Mutating a minibinder against the RecR Toprim domain

The target is the Toprim domain of recombination protein RecR from Francisella tularensis subsp. holarctica.

Target sequence: TKLCIIESMLDMIAIEEAGIYRGKYFVLNGRISPLDGIGPSELKLDILQQIIADRKIDEVILAISPTVEGETTAHFISQMIAKDIKISRIGFGVP

Starting minibinder sequence: MTKEERYALMIASQNRFLDELFKKPKAEQERLDRKAVEMRENAGDPELLARLMAIYEERKAAQ

Folding the sequences together gives this model.
């Protein structure tokens, strides 16, 4: 079972229009942004880990923007997800 | 960041999503809406969920 991590609900619309994924989504509570005061603790990653366990997710797809903040967020999420979970990445849009 | 500031950001994000959602054909709106509701229910914040759902229902009725 797969779970797609997105930064906003608008991202779901774009991914659905592209027709590359039809499964479940998880929307982050923002991105890591020192200027906005948004650090890793504010992303609600404990809720993400709960969902992964509860839904028996075996692959997490990171659909995060290729901006500096997006790459930082994606790397942090990758570091916290259990190692037995497959991690994939999809790109969408051009910065 | 205060709770009120965080809620304001989430509400703004919700409104931007709804602006795009309601441009879609009705059948696509219904499909995407079911996914969006599921995501909001998984957020783990009942007060925020209630506010977001109220905004959604108000805007849906205005369509």
């Amino acid at each position: 079972t797969k779970l797609c991590i997105i930064e906003s609900m608008l991202d779901m619309i774009a991914i659905e229009e592209a027709g590359i994924y039809r499964g479940k989504y998880f929307v982050l509570n923002g991105r890591i942004s020192p200027l906005d005061g948004i650090g890793p603790s504010e992303l609600k990653l404990d809720i993400l880990q709960q969902i992964i366990a509860d839904r028996k997710i075996d692959e997490v797809i990171l659909a995060i923007s290729p901006t500096v903040e997006g790459e930082t967020t994606a790397h942090f999420i990758s570091q916290m997800i259990a190692k037995d979970i497959k991690i994939s990445r999809i790109g969408f849009g051009v910065p | 960041m205060t709770k009120e500031e965080r809620y304001a950001l989430m509400i703004a994000s919700q409104n931007r999503f709804l602006d795009e959602l309601f441009k879609k054909p009705k059948a696509e709106q219904e499909r995407l809406d079911r996914k969006a509701v599921e995501m909001r229910e998984n957020a783990g914040d009942p007060e925020l969920l209630a506010r977001l759902m109220a905004i959604y229902e108000e805007r849906k009725a205005a369509q």

Every structure and every change in binding described here is a prediction, not a measurement.

Should the E28→R variant bind worse than the template, meaning the best design so far? Yes, it is predicted to bind far worse, and no reliable complex emerges. E28, on the binder's second helix, makes no lasting contact with the target, so contacts do not explain the cost of reversing its charge. The starting design remains the template.

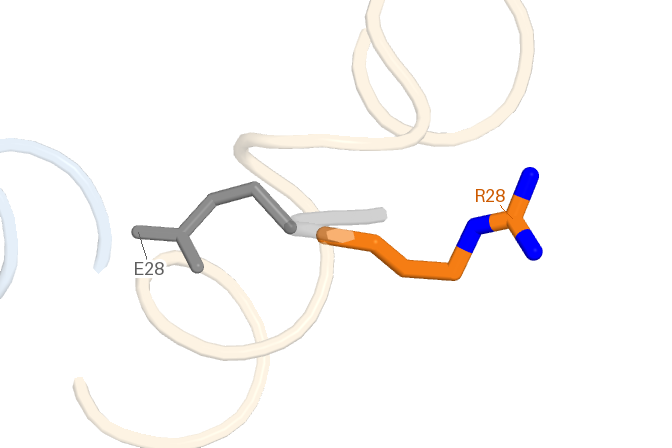
E28→R overlaid on the template's pose, with the old side chain gray and the new one orange; target residues, blue in close-ups, are too distant to appear. These views use one predicted model apiece and draw its polar contacts as dashes; the text counts only contacts that most of the models share.

Is binding lost with A36→L? No, it is predicted to be preserved. On the second helix, alanine rests against target M9, and leucine reaches target M12 as well. Other contacts come and go, including the loss of binder R40's contact with target M9. The larger hydrophobic side chain seems tolerated without net benefit, and it is not kept.

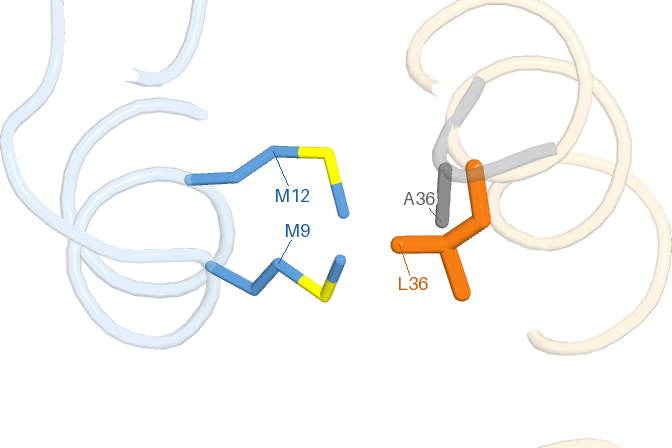
A36→L beside target M9 and M12.

How would you characterise the impact of R16→V on the bound state? The modelled bound state is greatly destabilised, with no dependable placement of the binder. R16, on the first helix, only grazes target L10, which hardly explains so large an effect. The template keeps its arginine.

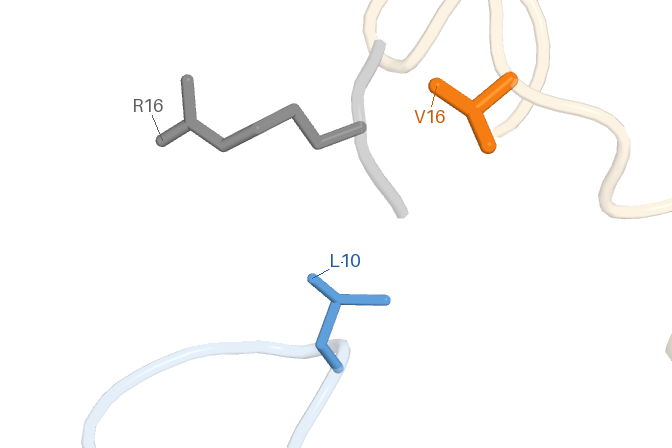
R16→V overlaid on the template's pose, with target L10.

How would binding shift if the binder took on F17→D and A36→S? It is expected to weaken sharply, and the binder finds no convincing position. Its F17, on the first helix, lies against target M9, M12 and I13, and its A36 also meets M9. Putting a charge and a hydroxyl against this hydrophobic patch is probably costly, though this step cannot divide the blame. Both mutations are dropped.

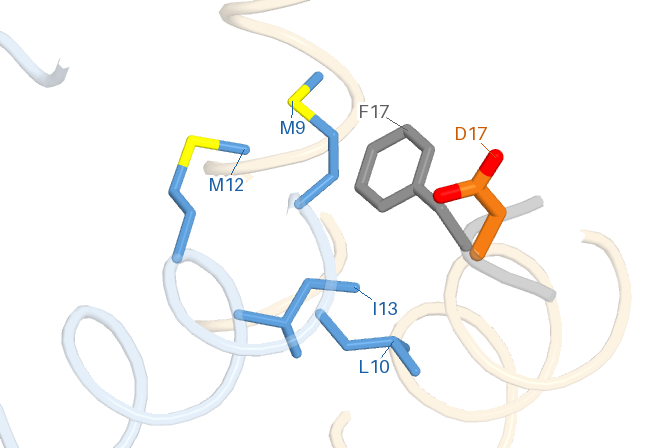
F17→D overlaid on the template's pose, with target M9, L10, M12 and I13.

What does R16→Y do to binding strength? Predicted strength decreases steeply, leaving the complex uncertain, and the mutation is discarded. An aromatic ring replaces arginine no better than valine does. The light contact with target L10 explains little, but arginine's charge or its preference for helices may matter.

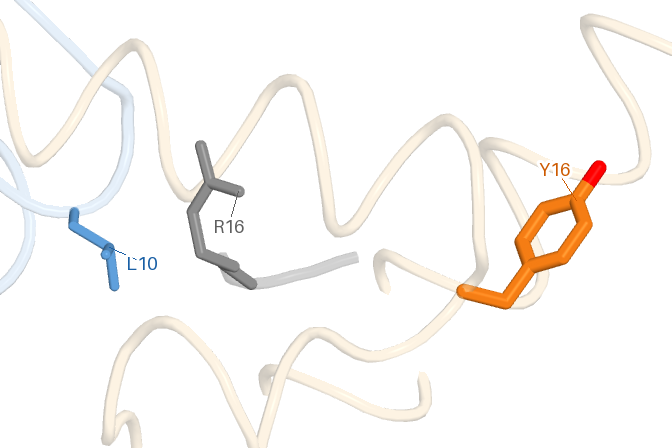
R16→Y overlaid on the template's pose, with target L10.

Should the K35→A variant bind worse than the template? Yes, far worse in the prediction, with no reliable pose. From the second helix, K35 lies along target M12 and Y25, forms a salt bridge with target E16, and hydrogen bonds to the target backbone at R22 and G23. Alanine has neither the reach nor the charged tip for this, which probably explains the loss. Lysine stays.

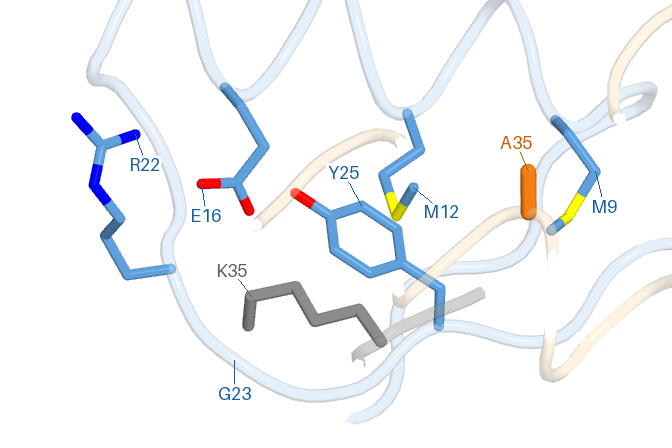
K35→A overlaid on the template's pose, with target M9, M12, E16, R22, G23 and Y25.

Is binding lost with S13→G and D45→L together? Yes, predicted binding declines severely, and no clear complex forms. Binder S13, on the first helix, only brushes target S8, while binder D45 sits in a loop with no steady partner. Glycine may loosen the helix, or leucine may suit the loop poorly, but the contacts settle neither idea. The pair is set aside.

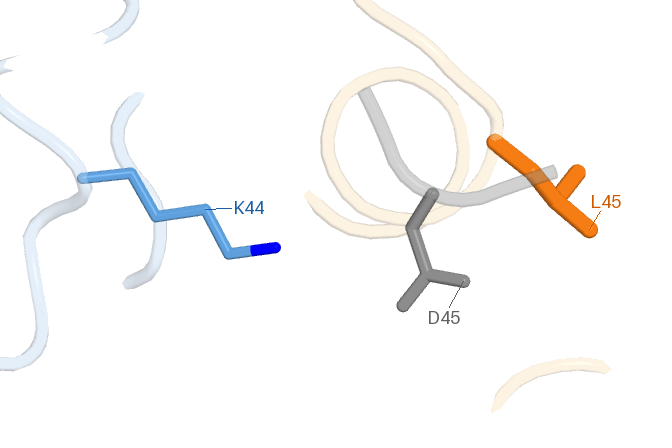
D45→L overlaid on the template's pose, with target K44.

How do A36→F and R40→M affect the bound state? Its computed stability is essentially unaltered. Both sit on the second helix, where methionine takes over arginine's contact with target M9. Phenylalanine only skims target M9 and M12, whereas alanine sits against M9, and binder L32 loses its contact with M12. Extra bulk again brings no evident gain, so the template stands.

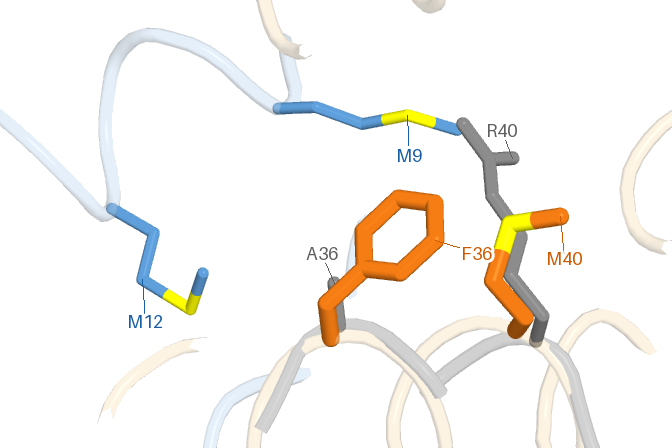
A36→F and R40→M beside target M9 and M12.

How would binding shift with F17→V? It is predicted to weaken greatly, with no trustworthy pose, so F17 is retained. This step isolates the position and suggests that being hydrophobic is not enough. Valine is probably too short to span target M9, M12 and I13 as the phenyl ring does.

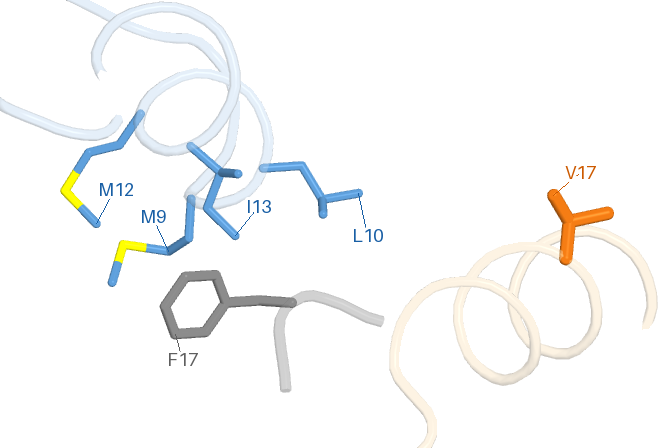
F17→V overlaid on the template's pose, with target M9, L10, M12 and I13.

What is the impact of A43→E on binding strength? Predicted strength increases. Alanine, at the end of the second helix, scarcely reaches target K44 and I47, whereas glutamate forms a salt bridge with K44. A longer, negative side chain appears to make use of a positive charge that alanine cannot engage. This variant becomes the template.

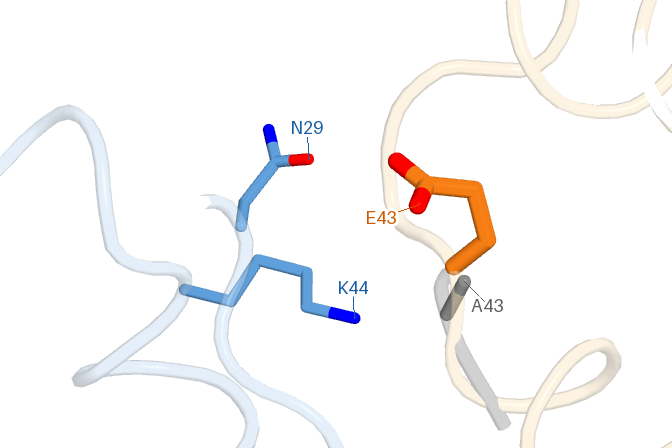
A43→E beside target N29 and K44.

Should a variant with E43→Q and G44→W bind worse than this template? Yes, it is expected to bind worse. Glutamine gives up the salt bridge with target K44 and only grazes target V27, N29 and I47. In the adjoining loop, glycine's faint contacts with target K44 and I47 give way to a tryptophan with no steady partner. The lost charge pair is a plausible cause, though not isolated here. Neither mutation is kept.

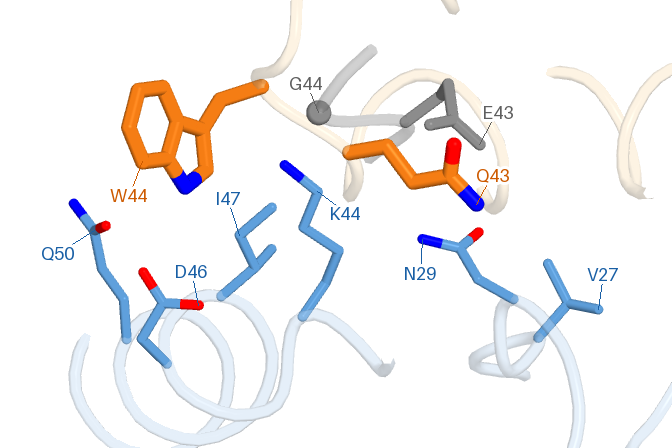
E43→Q and G44→W with target V27, N29, K44, D46, I47 and Q50.

Is binding lost with M10→T and G44→F? Yes, computed binding declines heavily, and the binder cannot be placed reliably. Its M10, on the first helix, lightly touches target N29, and its G44 brushes target K44 and I47. Such slight contacts explain little, although threonine may weaken the helix or the loop may need glycine's flexibility. The template is unchanged.

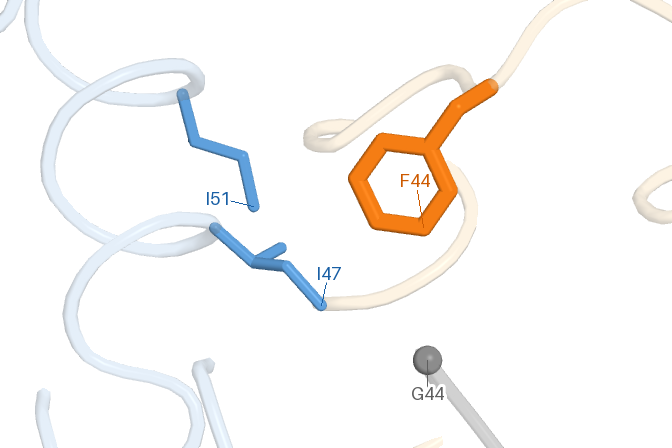
G44→F overlaid on the template's pose, with target I47 and I51.

How would you describe the effect of E20→W and E43→I on the bound state? It is predicted to be about as stable as before. On the first helix, glutamate meets target L10, whereas tryptophan lies against target I13, E16 and E17 and hydrogen bonds to E17. Isoleucine trades the bridge to target K44 for packing against target V27 and N29. The new packing may offset the lost charge pair, but the variant is not carried forward.

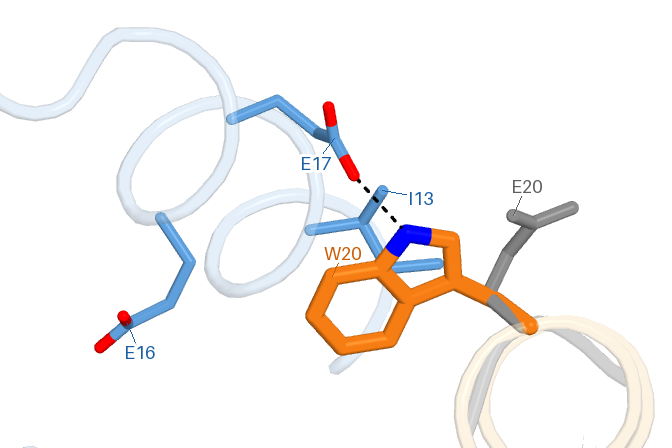
E20→W with target I13, E16 and E17, the old binder overlaid on the new pose.

How would binding shift if the binder took on R40→K and G44→P? It is expected to weaken drastically, leaving no credible pose. Binder R40 lies against target M9 in the starting design, and lysine keeps its charge. Proline restricts the backbone where binder G44 skims target K44 and I47, so it is the likelier culprit, though the two are not separated. Both are dropped.

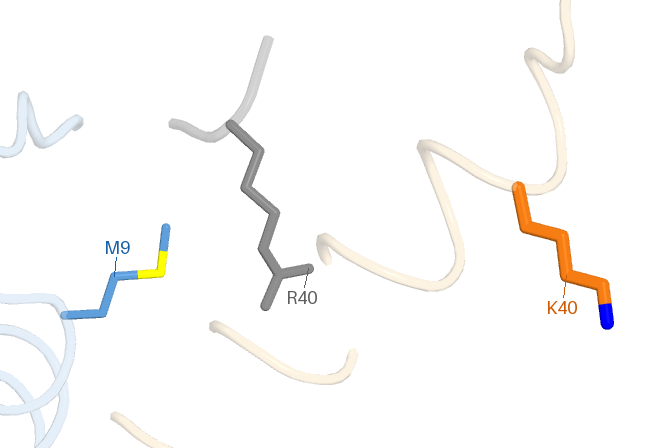
R40→K overlaid on the template's pose, with target M9.

What do D33→Y and N42→D do to binding strength? Predicted strength increases. Both lie on the second helix, where position 33 has no steady target contact before or after. Aspartate at 42 keeps asparagine's contact with target I51 and adds salt bridges to target K24 and R55. These are the most visible explanation, although other contacts shift and the tyrosine may contribute. Both mutations enter the template.

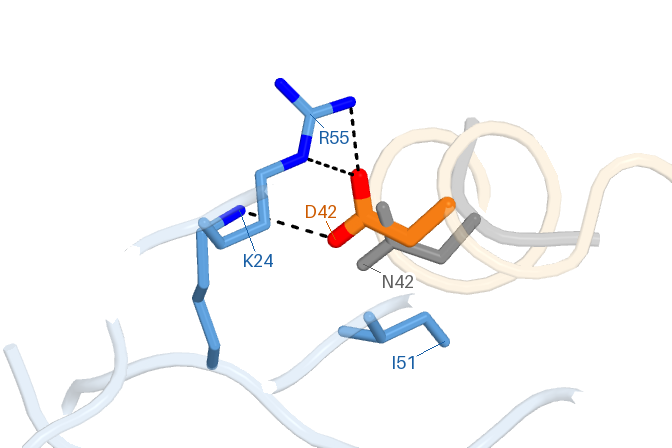
N42→D with target K24, I51 and R55, the old binder overlaid on the new pose.

Should a variant with R16→M and F17→W bind worse than the template? Yes, it is predicted to bind far worse. Binder R16 rests against target L10 in this template, but methionine only grazes it. Tryptophan keeps target M9 and I13 while exchanging M12 for L10, and binder E38 loses its bridge to target K24. Either mutation could be responsible, since both positions are sensitive on their own. Neither is kept.

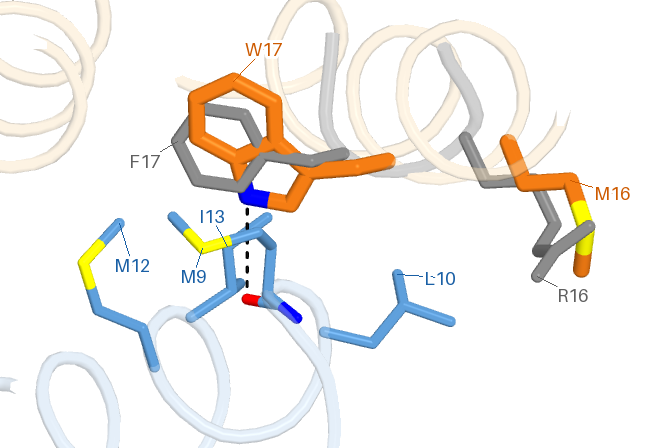
R16→M and F17→W with target M9, L10, M12 and I13.

Is binding lost with S13→D and R40→M? No, modelled binding is preserved. Where serine makes only glancing contacts, aspartate settles against target S8 and M9 and hydrogen bonds to target N29 and the M9 backbone. Methionine removes a positive charge near target K44 but hardly touches M9. Meanwhile, binder F17 loses target M12 and binder D42 loses its bridge to target K24, perhaps cancelling the gains. The template stays as it is.

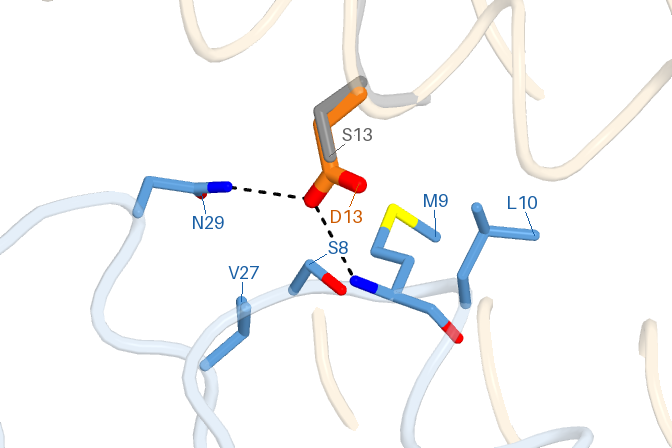
S13→D beside target S8, M9, L10, V27 and N29.

What is the impact of M1→R and S13→D on the bound state? The modelled bound state is stabilised. At the binder's tip, methionine's faint contact with target D36 gives way to a backbone hydrogen bond with target E42. Aspartate again improves on serine's light contacts, hydrogen bonding to target N29 and the M9 backbone, and this time binder D42 keeps both bridges. A carboxylate suits the exposed backbone amides at the start of a helix, which may help here, but neither mutation is tested alone. Both are kept.

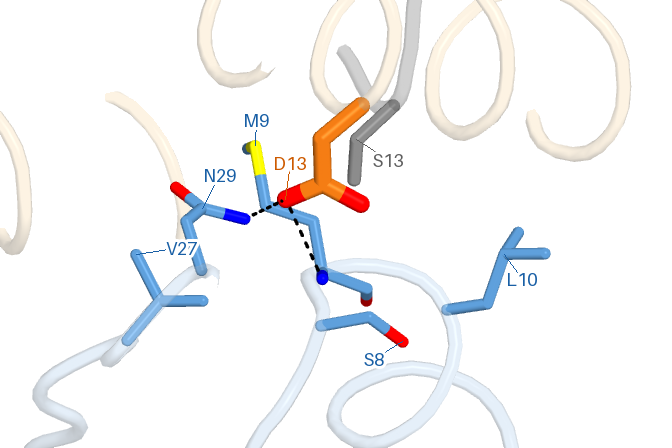
S13→D with target S8, M9, L10, V27 and N29.

The best design overall carries M1→R, S13→D, D33→Y, N42→D and A43→E, and is predicted to bind far better than the starting design, with a confidently modelled interface.

Final sequence: RTKEERYALMIADQNRFLDELFKKPKAEQERLYRKAVEMREDEGDPELLARLMAIYEERKAAQ

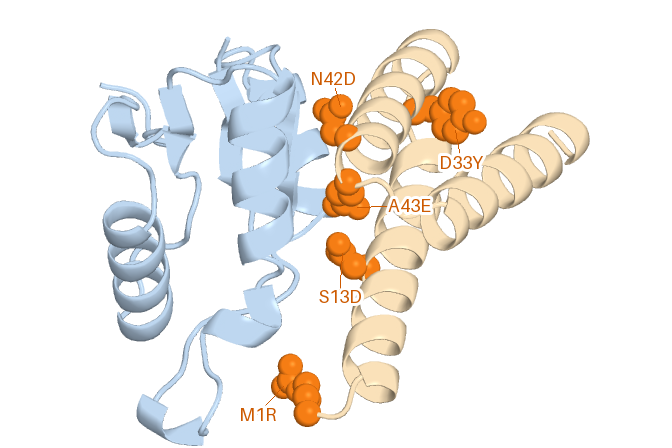
The whole final complex, with the target pale blue, the binder pale orange and the side chains that differ from the start as orange spheres.

What, then, does this target want from a binder? The predictions favor phenylalanine at binder position 17, against the hydrophobic patch around target M9 and I13, and lysine at 35, reaching the target backbone at R22 and G23. Binder L32 and M39 add hydrophobic packing, though neither is varied. Around this core, they favor acidic side chains: glutamate at 43 facing target K44 and, on the evidence of paired mutations only, aspartate at 42 facing target K24 and R55 and aspartate at 13 beside target M9 and N29.

Extra bulk at binder position 36 brings no predicted gain. The predictions argue against shrinking binder F17 or K35, replacing its R16 or reversing the charge of its E28, even though the last two touch the target little or not at all. They also favor leaving binder G44 alone, since every pair that puts an aromatic residue or proline there lowers computed binding.